Client: The target is a bacterial nuclear transport factor 2 family protein: MTMTRKEAPQWLLDFWKEIDNKTFGKGFDCFAEDATCHLGIAAWKGREAIRENLRAFIDTGFTAHHDVLEYWDGGSLKIFRGIVTMTPDDPAKPVVKPVMTHFFYMDEANPEQVRSWIGSVGPIAF

The starting design is a 68-residue minibinder: MTEREKEQKKLKRAIRALVPLVLSMSPEEVTPELIKEVEELAERLEKAGMPSKTRKVVRIILELLRAQ

A model of the two together, with the target as the first chain:
């Protein structure tokens, strides 16, 4: 498998905008209906579970902004790195900018959809 | 501020700290002590009358912790 560095594709940016703008809409259509997600100890199965659990977590009191700084496309695997800026609703708490790394394993039957999302974010300390 | 309102404020702060931790921690960091702390947090949320959305987040986190 050959990995090629590319500009972040629009569908990836649209997905992150759903989280950043707290809209949680059709940008999640990049996931297969039965996709899985692992972030830290969070583990969810299903596009709807991923959407709704992320919404629930974000709604606890912070705003995210995802900057994709590096994107590599290997076809069946896409890897991207960057920074997520996390701004607590409480203005007395600091803004933090942890690094992030995400692996999107594409679906074999429908290679335009993500089958498995494995991500790493951190460290995070408010 | 009432005692209930003071408790609700403390609970909101605890949840805000817990969510980013769950998203960044490794399975090895899950301990029986942490699970018990979050169980107690869930009970305190009920007693303080916190919104159902807030209680649901803590229950989701408990399920994740217990699955490790």
């Amino acid at each position: 498998m050959t990995m090629t560095r590319k500009e972040a594709p629009q569908w990836l940016l649209d997905f992150w905008k759903e989280i950043d703008n707290k809209t949680f809409g059709k940008g999640f259509d990049c996931f297969a209906e039965d996709a899985t997600c692992h972030l830290g100890i969070a583990a969810w199965k299903g596009r709807e579970a991923i959407r709704e659990n992320l919404r629930a977590f974000i709604d606890t009191g912070f705003t995210a902004h995802h900057d994709v700084l590096e994107y590599w496309d290997g076809g069946s695997l896409k890897i991207f790195r960057g920074i997520v800026t996390m701004t607590p609703d409480d203005p007395a708490k600091p803004v933090v900018k942890p690094v992030m790394t995400h692996f999107f394993y594409m679906d074999e039957a429908n290679p335009e959809q993500v089958r498995s999302w494995i991500g790493s974010v951190g460290p995070i300390a408010f | 501020m009432t005692e209930r309102e003071k408790e609700q404020k403390k609970l909101k702060r605890a949840i805000r700290a817990l969510v980013p931790l769950v998203l960044s921690m490794s399975p090895e960091e899950v301990t029986p002590e942490l699970i018990k702390e979050v169980e107690e947090l869930a009970e305190r949320l009920e007693k303080a009358g916190m919104p159902s959305k807030t209680r649901k987040v803590v229950r989701i986190i408990l399920e994740l912790l217990r699955a490790q």

Where do they meet?

Consultant: The site includes the target's strand and loop residues L39 to W44, a helix bearing A56, F57 and T60, and nearby F62, M86, I124 and F126. Another target loop carries P88, D90 and K93. The binder uses mainly helices 1 and 3, with backbone hydrogen bonds from its V22, L23 and M25 to target G40 or I41. Every structure here, and every gain, loss or tie, is computed rather than measured.

Client: What does P20F do in helix 1?

Consultant: Predicted affinity rises. Proline lies against target M86, I124 and F126; phenylalanine keeps these and reaches F62. Binder R16 also gains target F62 and P88, though binder M25 loses its backbone bond. A larger hydrophobic side chain probably fills this nonpolar patch better. The mutant becomes the incumbent, the design that new substitutions are made on and compared with.

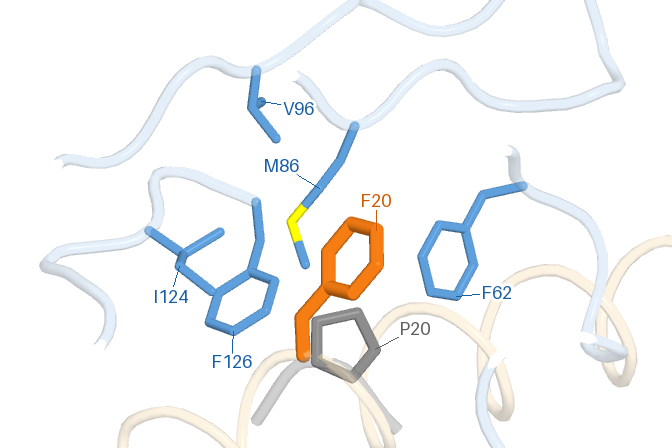
P20F beside target F62, M86, I124 and F126, with the old side chain gray, the new one orange and target residues blue. In every panel, a dashed line is a polar contact in that particular model; the text follows the consensus of the predictions, so the two can differ.

Client: And I60Y, in helix 3?

Consultant: Predicted binding is weaker. Tyrosine retains isoleucine's contact with target F57 and adds hydrogen bonds to W44 and the A43 backbone. Those bonds may not repay the cost of accommodating a bigger ring and stripping water from its hydroxyl.

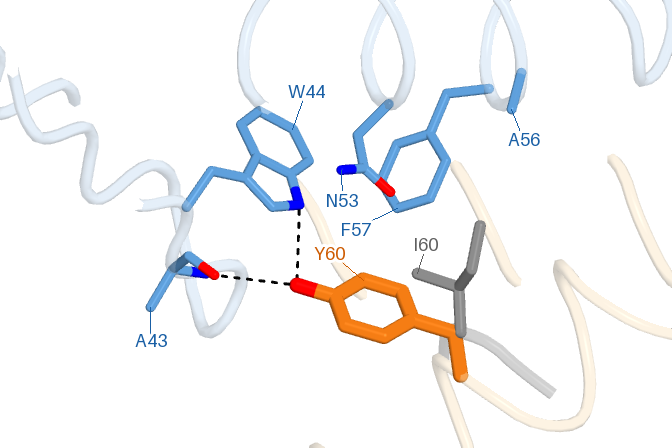
I60Y with target A43, W44 and F57.

Client: How about V57L on the same helix?

Consultant: It underperforms in silico. Valine sits against target A56, F57 and T60. Leucine gives up T60, and binder I60 parts from target F57, suggesting that compact valine fits better between the two helices.

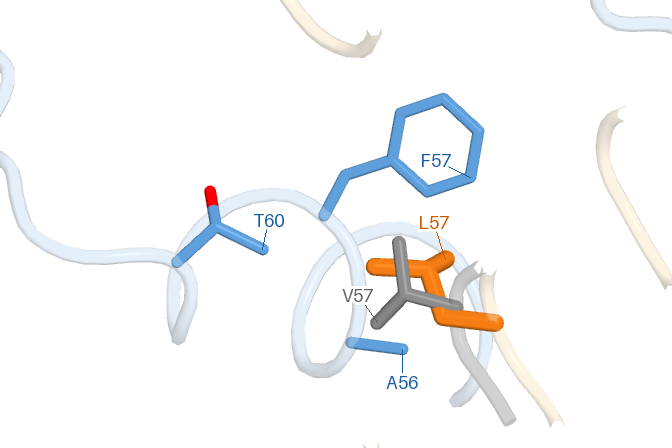
V57L beside target A56, F57 and T60.

Client: What happens with R16Y in helix 1?

Consultant: Predicted affinity falls. Tyrosine touches target F62 and P88 just as arginine does, and adds K93, so the contacts don't explain the loss.

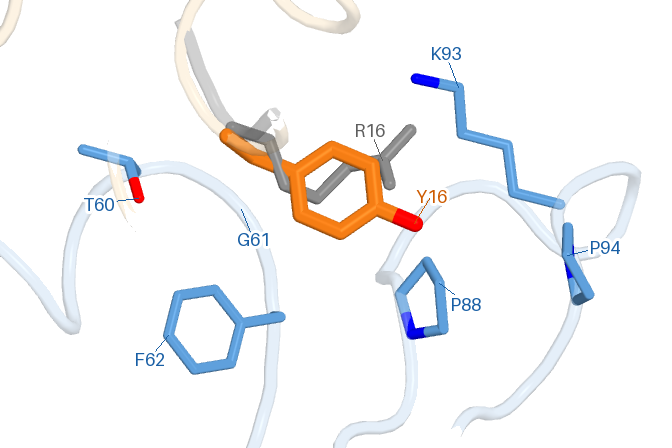
R16Y with target F62, P88 and K93.

Client: Back at position 20, what about F20L?

Consultant: Predicted binding is about the same, and F20 stays. Leucine lets go of target I124 but holds F62, M86 and F126. This patch apparently needs hydrophobic bulk more than an aromatic ring.

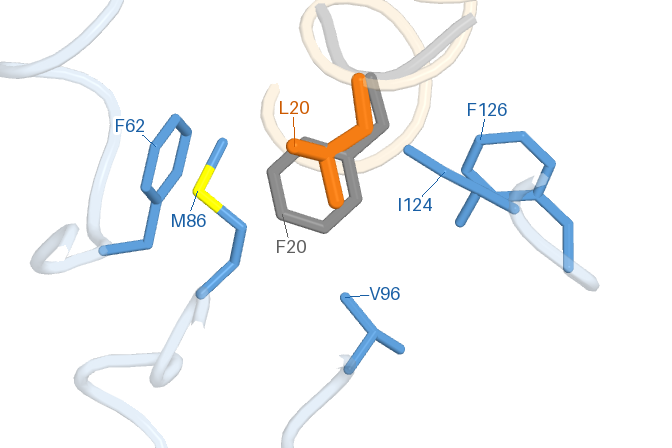
F20L among target F62, M86, I124 and F126.

Client: And its neighbor, L21M?

Consultant: It ties with the incumbent in silico and is not adopted. Leucine rests on target F126, which methionine only grazes, while binder K53 gains a salt bridge to target D59. Either both changes are minor or they cancel.

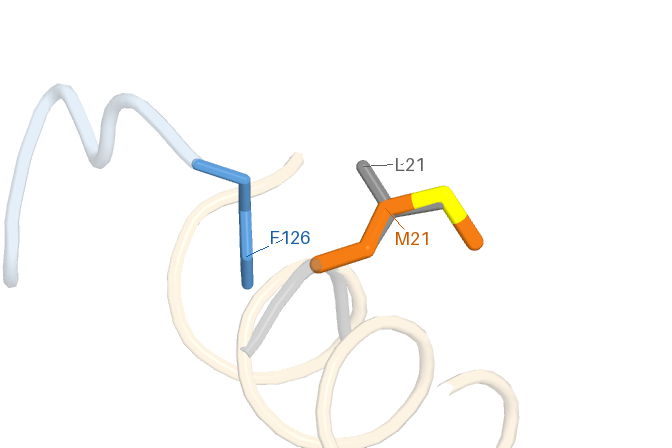
L21M next to target F126.

Client: What does M25L do in the loop after helix 1?

Consultant: This mutant has weaker predicted binding. Both side chains lean on target I41, and leucine even restores the backbone hydrogen bond to it. The cause isn't evident from these contacts.

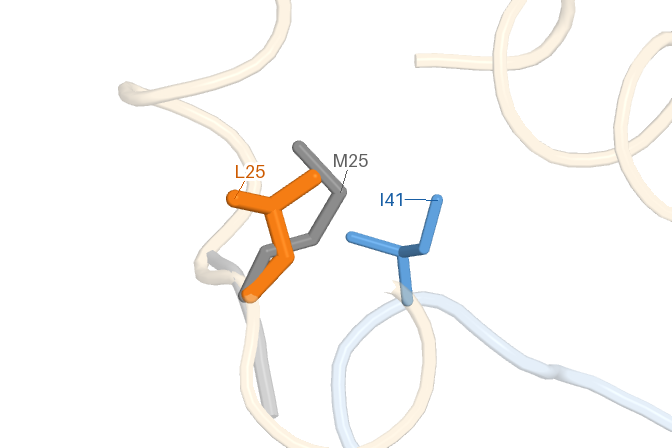
M25L beside target I41.

Client: How does L23A fare, near the end of helix 1?

Consultant: Predicted affinity falls sharply. Alanine preserves the contact with target L39 and the backbone bond to G40, but cannot reach F57 as leucine does. Binder S24 also loses target I124, and binder V57 loses target F57. The leucine seems to be an anchor that seats the surrounding interface.

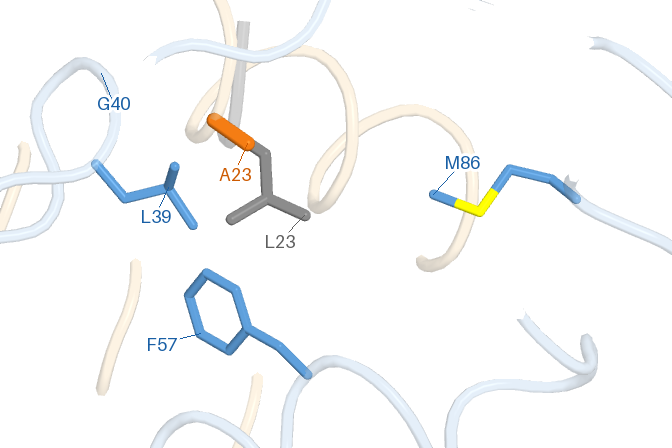
L23A with target L39, G40 and F57.

Client: And I15E, earlier in that helix?

Consultant: Predicted binding is far weaker. Isoleucine lies against target T60, whereas the mutant has no reliably placed complex, so its contacts are unknown. A plausible cause is the cost of partly burying a charge where a nonpolar side chain sits.

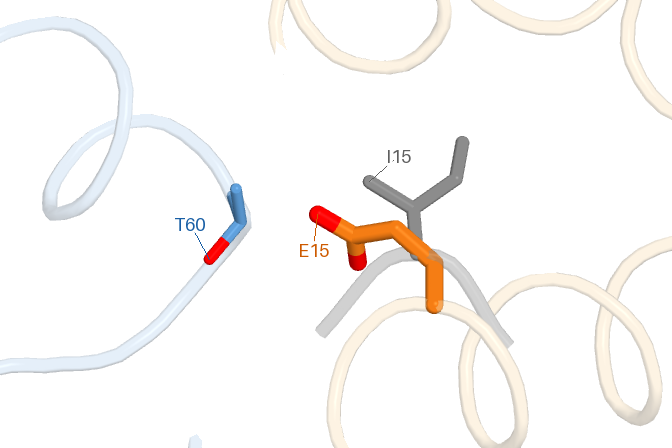
I15E near target T60.

Client: What about S24T, at the tip of helix 1?

Consultant: Predicted affinity holds steady. Serine touches target I124, and threonine, with its extra methyl group, also meets V121. Binder M25 regains its backbone bond to target I41, but neither addition brings a clear benefit. The incumbent keeps serine.

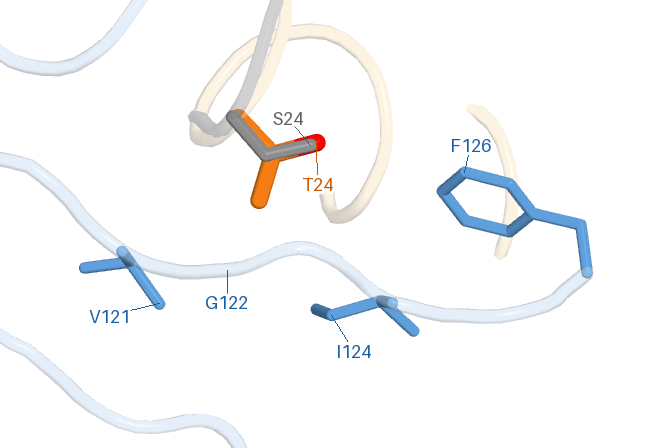
S24T with target V121 and I124.

Client: Suppose it is paired with a helix 3 substitution, as S24T+L65A?

Consultant: The pair underperforms badly in silico. In the incumbent, S24 meets target I124 and L65 meets target I41; the mutant's placement is too uncertain to describe. Since S24T alone is neutral, suspicion falls on removing leucine's cover of I41, though L65A is not tested alone.

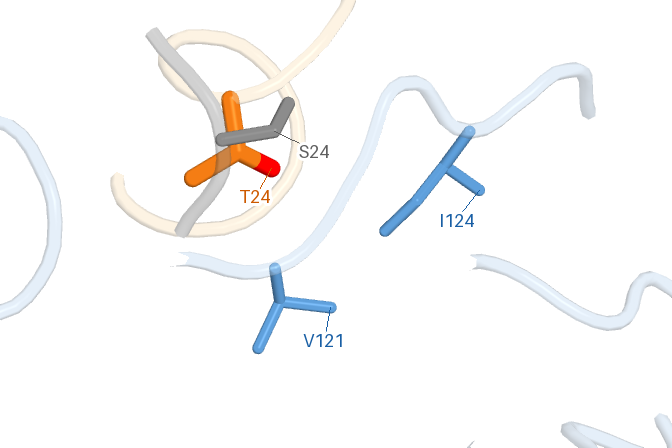
S24T from the S24T+L65A mutant, with target V121 and I124.

Client: What does the loop substitution S26D do?

Consultant: There is no real change in predicted binding, so it is left out. Serine and aspartate both just brush target I41. The salt bridge from binder K53 to target D59 reappears, again without a net gain.

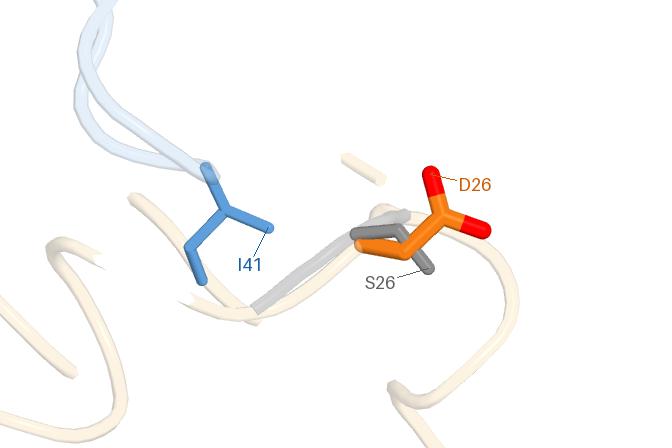
S26D near target I41.

Client: And R13I+L65D, across helices 1 and 3?

Consultant: Predicted affinity falls steeply. Beforehand, binder R13 lies by target K93 and binder L65 on target I41; afterward, no dependable binding geometry emerges. Putting a carboxylate against hydrophobic I41 is a likely culprit, consistent with the other L65 mutant, but R13I may contribute.

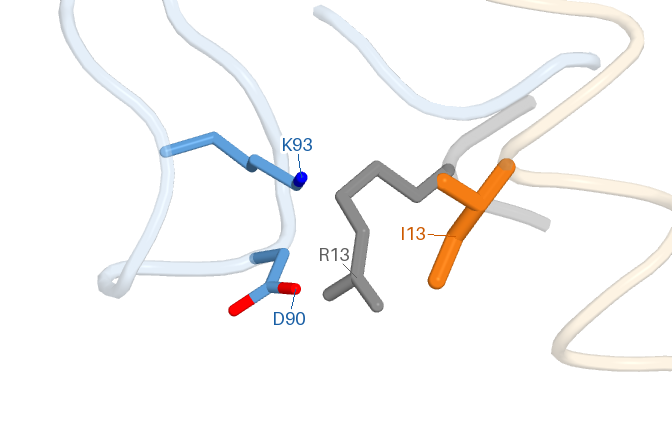
R13I from the R13I+L65D mutant, with target D90 and K93.

Client: How about L64N in helix 3?

Consultant: Binding is predicted to be weaker. Leucine contacts target A42. Asparagine keeps that, adds I41, and hydrogen-bonds to W44 and the A43 backbone, while binder I60 shifts from target F57 to N53. As with I60Y, the new bonds may not compensate for taking a polar group out of water.

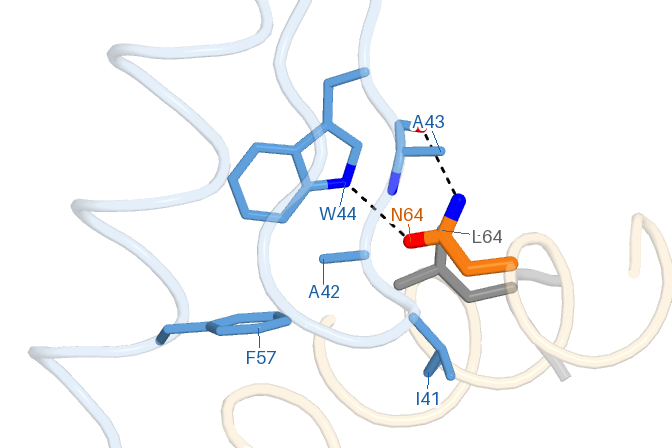
L64N alongside target I41, A42, A43 and W44.

Client: What comes of R13D in helix 1?

Consultant: It outperforms the incumbent in silico. Arginine puts a positive charge beside target K93, whereas aspartate forms a salt bridge with it. Binder K9 also pairs with target D90. These attractions probably outweigh the new aspartate's closeness to negatively charged D90. The incumbent is now P20F+R13D.

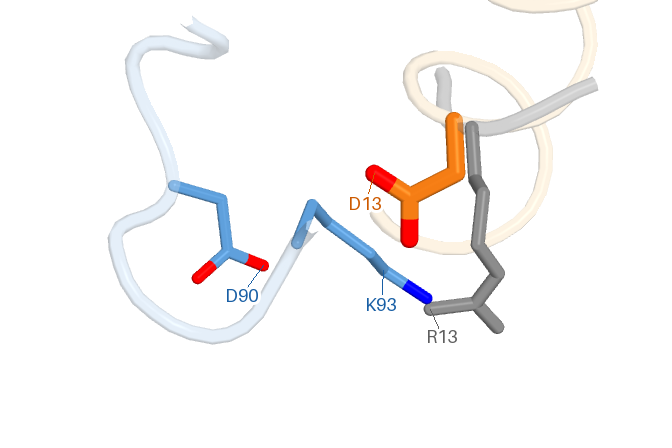
R13D with target D90 and K93.

Client: And A17K, a turn further along?

Consultant: Predicted affinity is essentially unchanged, and alanine stays. Lysine lies against target F126, which alanine hardly reaches. Binder K9 loses its salt bridge to target D90, while binder D13 escapes that residue's like charge, so the effects may balance.

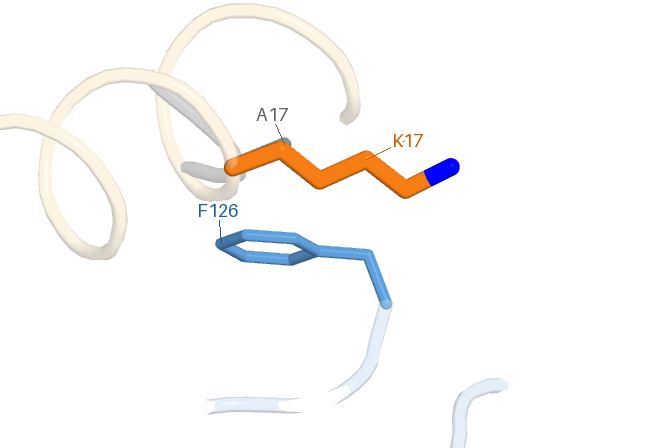
A17K beside target F126.

Client: What about V19Q+L21I, both in helix 1?

Consultant: Predicted binding is much weaker. Valine nestles among target F57, T60 and F62; glutamine trades that packing for a hydrogen bond to the F57 backbone. Binder I15 loses target T60, and binder K9 its bridge to target D90. Position 21 still touches target F126, so V19Q is the likelier cause, although the pair cannot establish that.

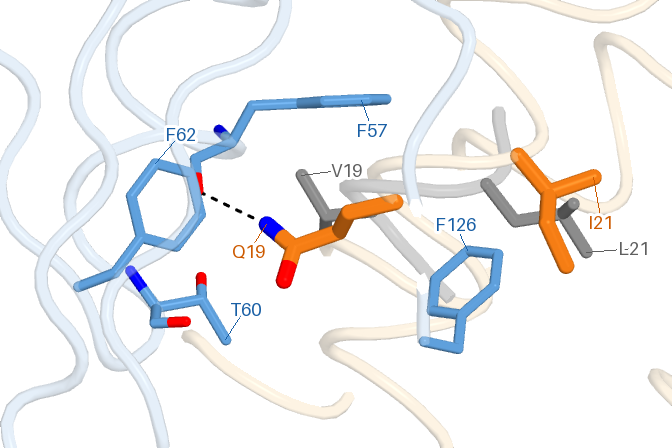
V19Q+L21I with target F57, T60, F62 and F126.

Client: How does L64A compare?

Consultant: It comes out level in silico and is not carried forward. Alanine touches target I41 instead of A42. Binder I60 gains target W44 and N53, and binder Q68 bonds to the target's I41 backbone, while binder L23 loses its bond to target G40. Such adjustments may make up for the smaller side chain.

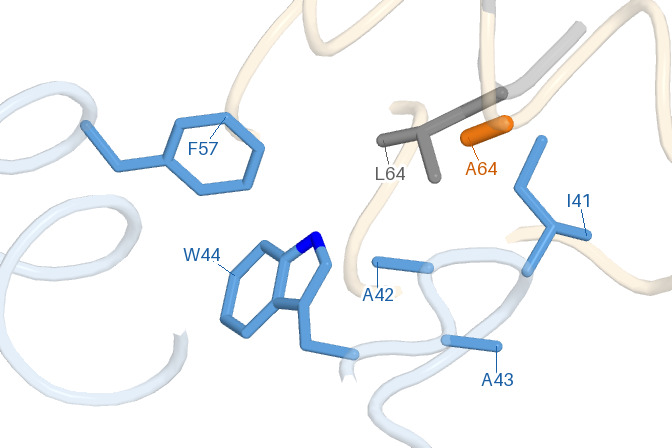
L64A near target I41, A42 and W44.

Client: And R16V+L64F, one on each contacting helix?

Consultant: Predicted binding is stronger, making this the incumbent. Valine keeps arginine's contacts with target F62 and P88, exchanging K93 for G61. Phenylalanine spreads from target A42 across I41, A43 and W44. Binder F20 swaps target I124 for P88, binder I60 loses target F57, and binder D13 no longer forms its salt bridge. Broader nonpolar packing plausibly outweighs those losses, but neither substitution can be credited alone.

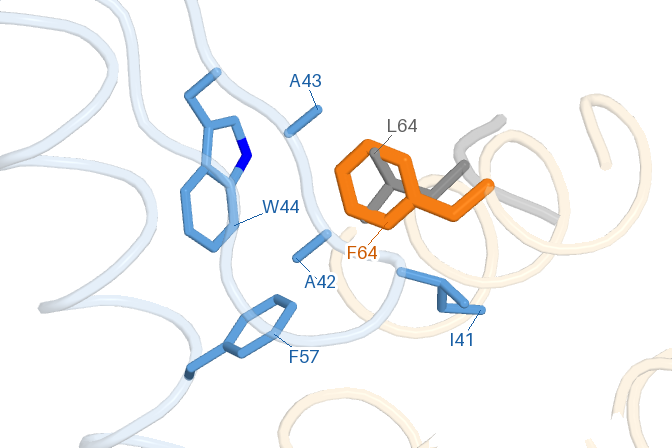
L64F from the R16V+L64F mutant, with target I41, A42, A43 and W44.

Client: Which design is best overall?

Consultant: R13D+R16V+P20F+L64F, which has far stronger predicted binding than the start and a confidently modelled interface. Its sequence is: MTEREKEQKKLKDAIVALVFLVLSMSPEEVTPELIKEVEELAERLEKAGMPSKTRKVVRIILEFLRAQ

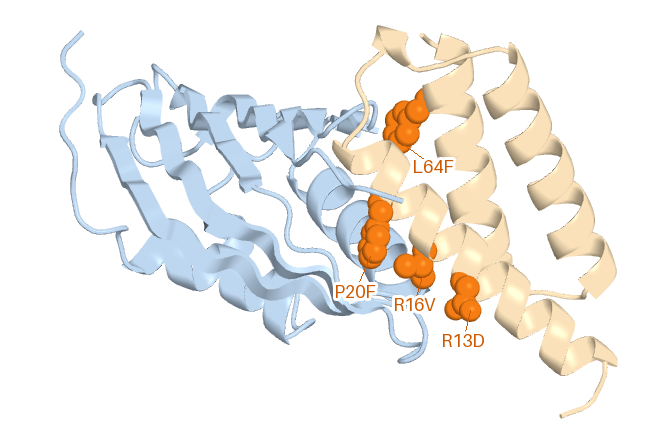
The whole final complex, with the target pale blue, the binder pale orange and side chains that differ from the start as orange spheres.

Client: So what does this target want from a binder?

Consultant: The predictions favor a closely fitted hydrophobic face. On helix 1, that means leucine at 23 against target L39 and F57, isoleucine at 15 on target T60, probably valine at 19, and phenylalanine or leucine at 20 for the target's F62, M86 and F126 patch. Binder V22 and L23 supply backbone hydrogen bonds to target I41 and G40, and methionine is preferred to leucine at 25.

On helix 3, they favor valine at 57, isoleucine at 60 and, judging from paired substitutions, leucine at 65 over target I41. Binder F64 and V16 are favored together. Near target K93, aspartate at 13 is preferred to arginine, while binder positions 17, 21, 24 and 26 each tolerate a substitution without gain.

The predictions argue against trimming binder L23, enlarging V57, or putting charged or polar groups into the nonpolar face. Extra hydrogen bonds to target A43 and W44 accompany weaker predicted binding, so a new bond is worth weighing against the packing and hydration it displaces.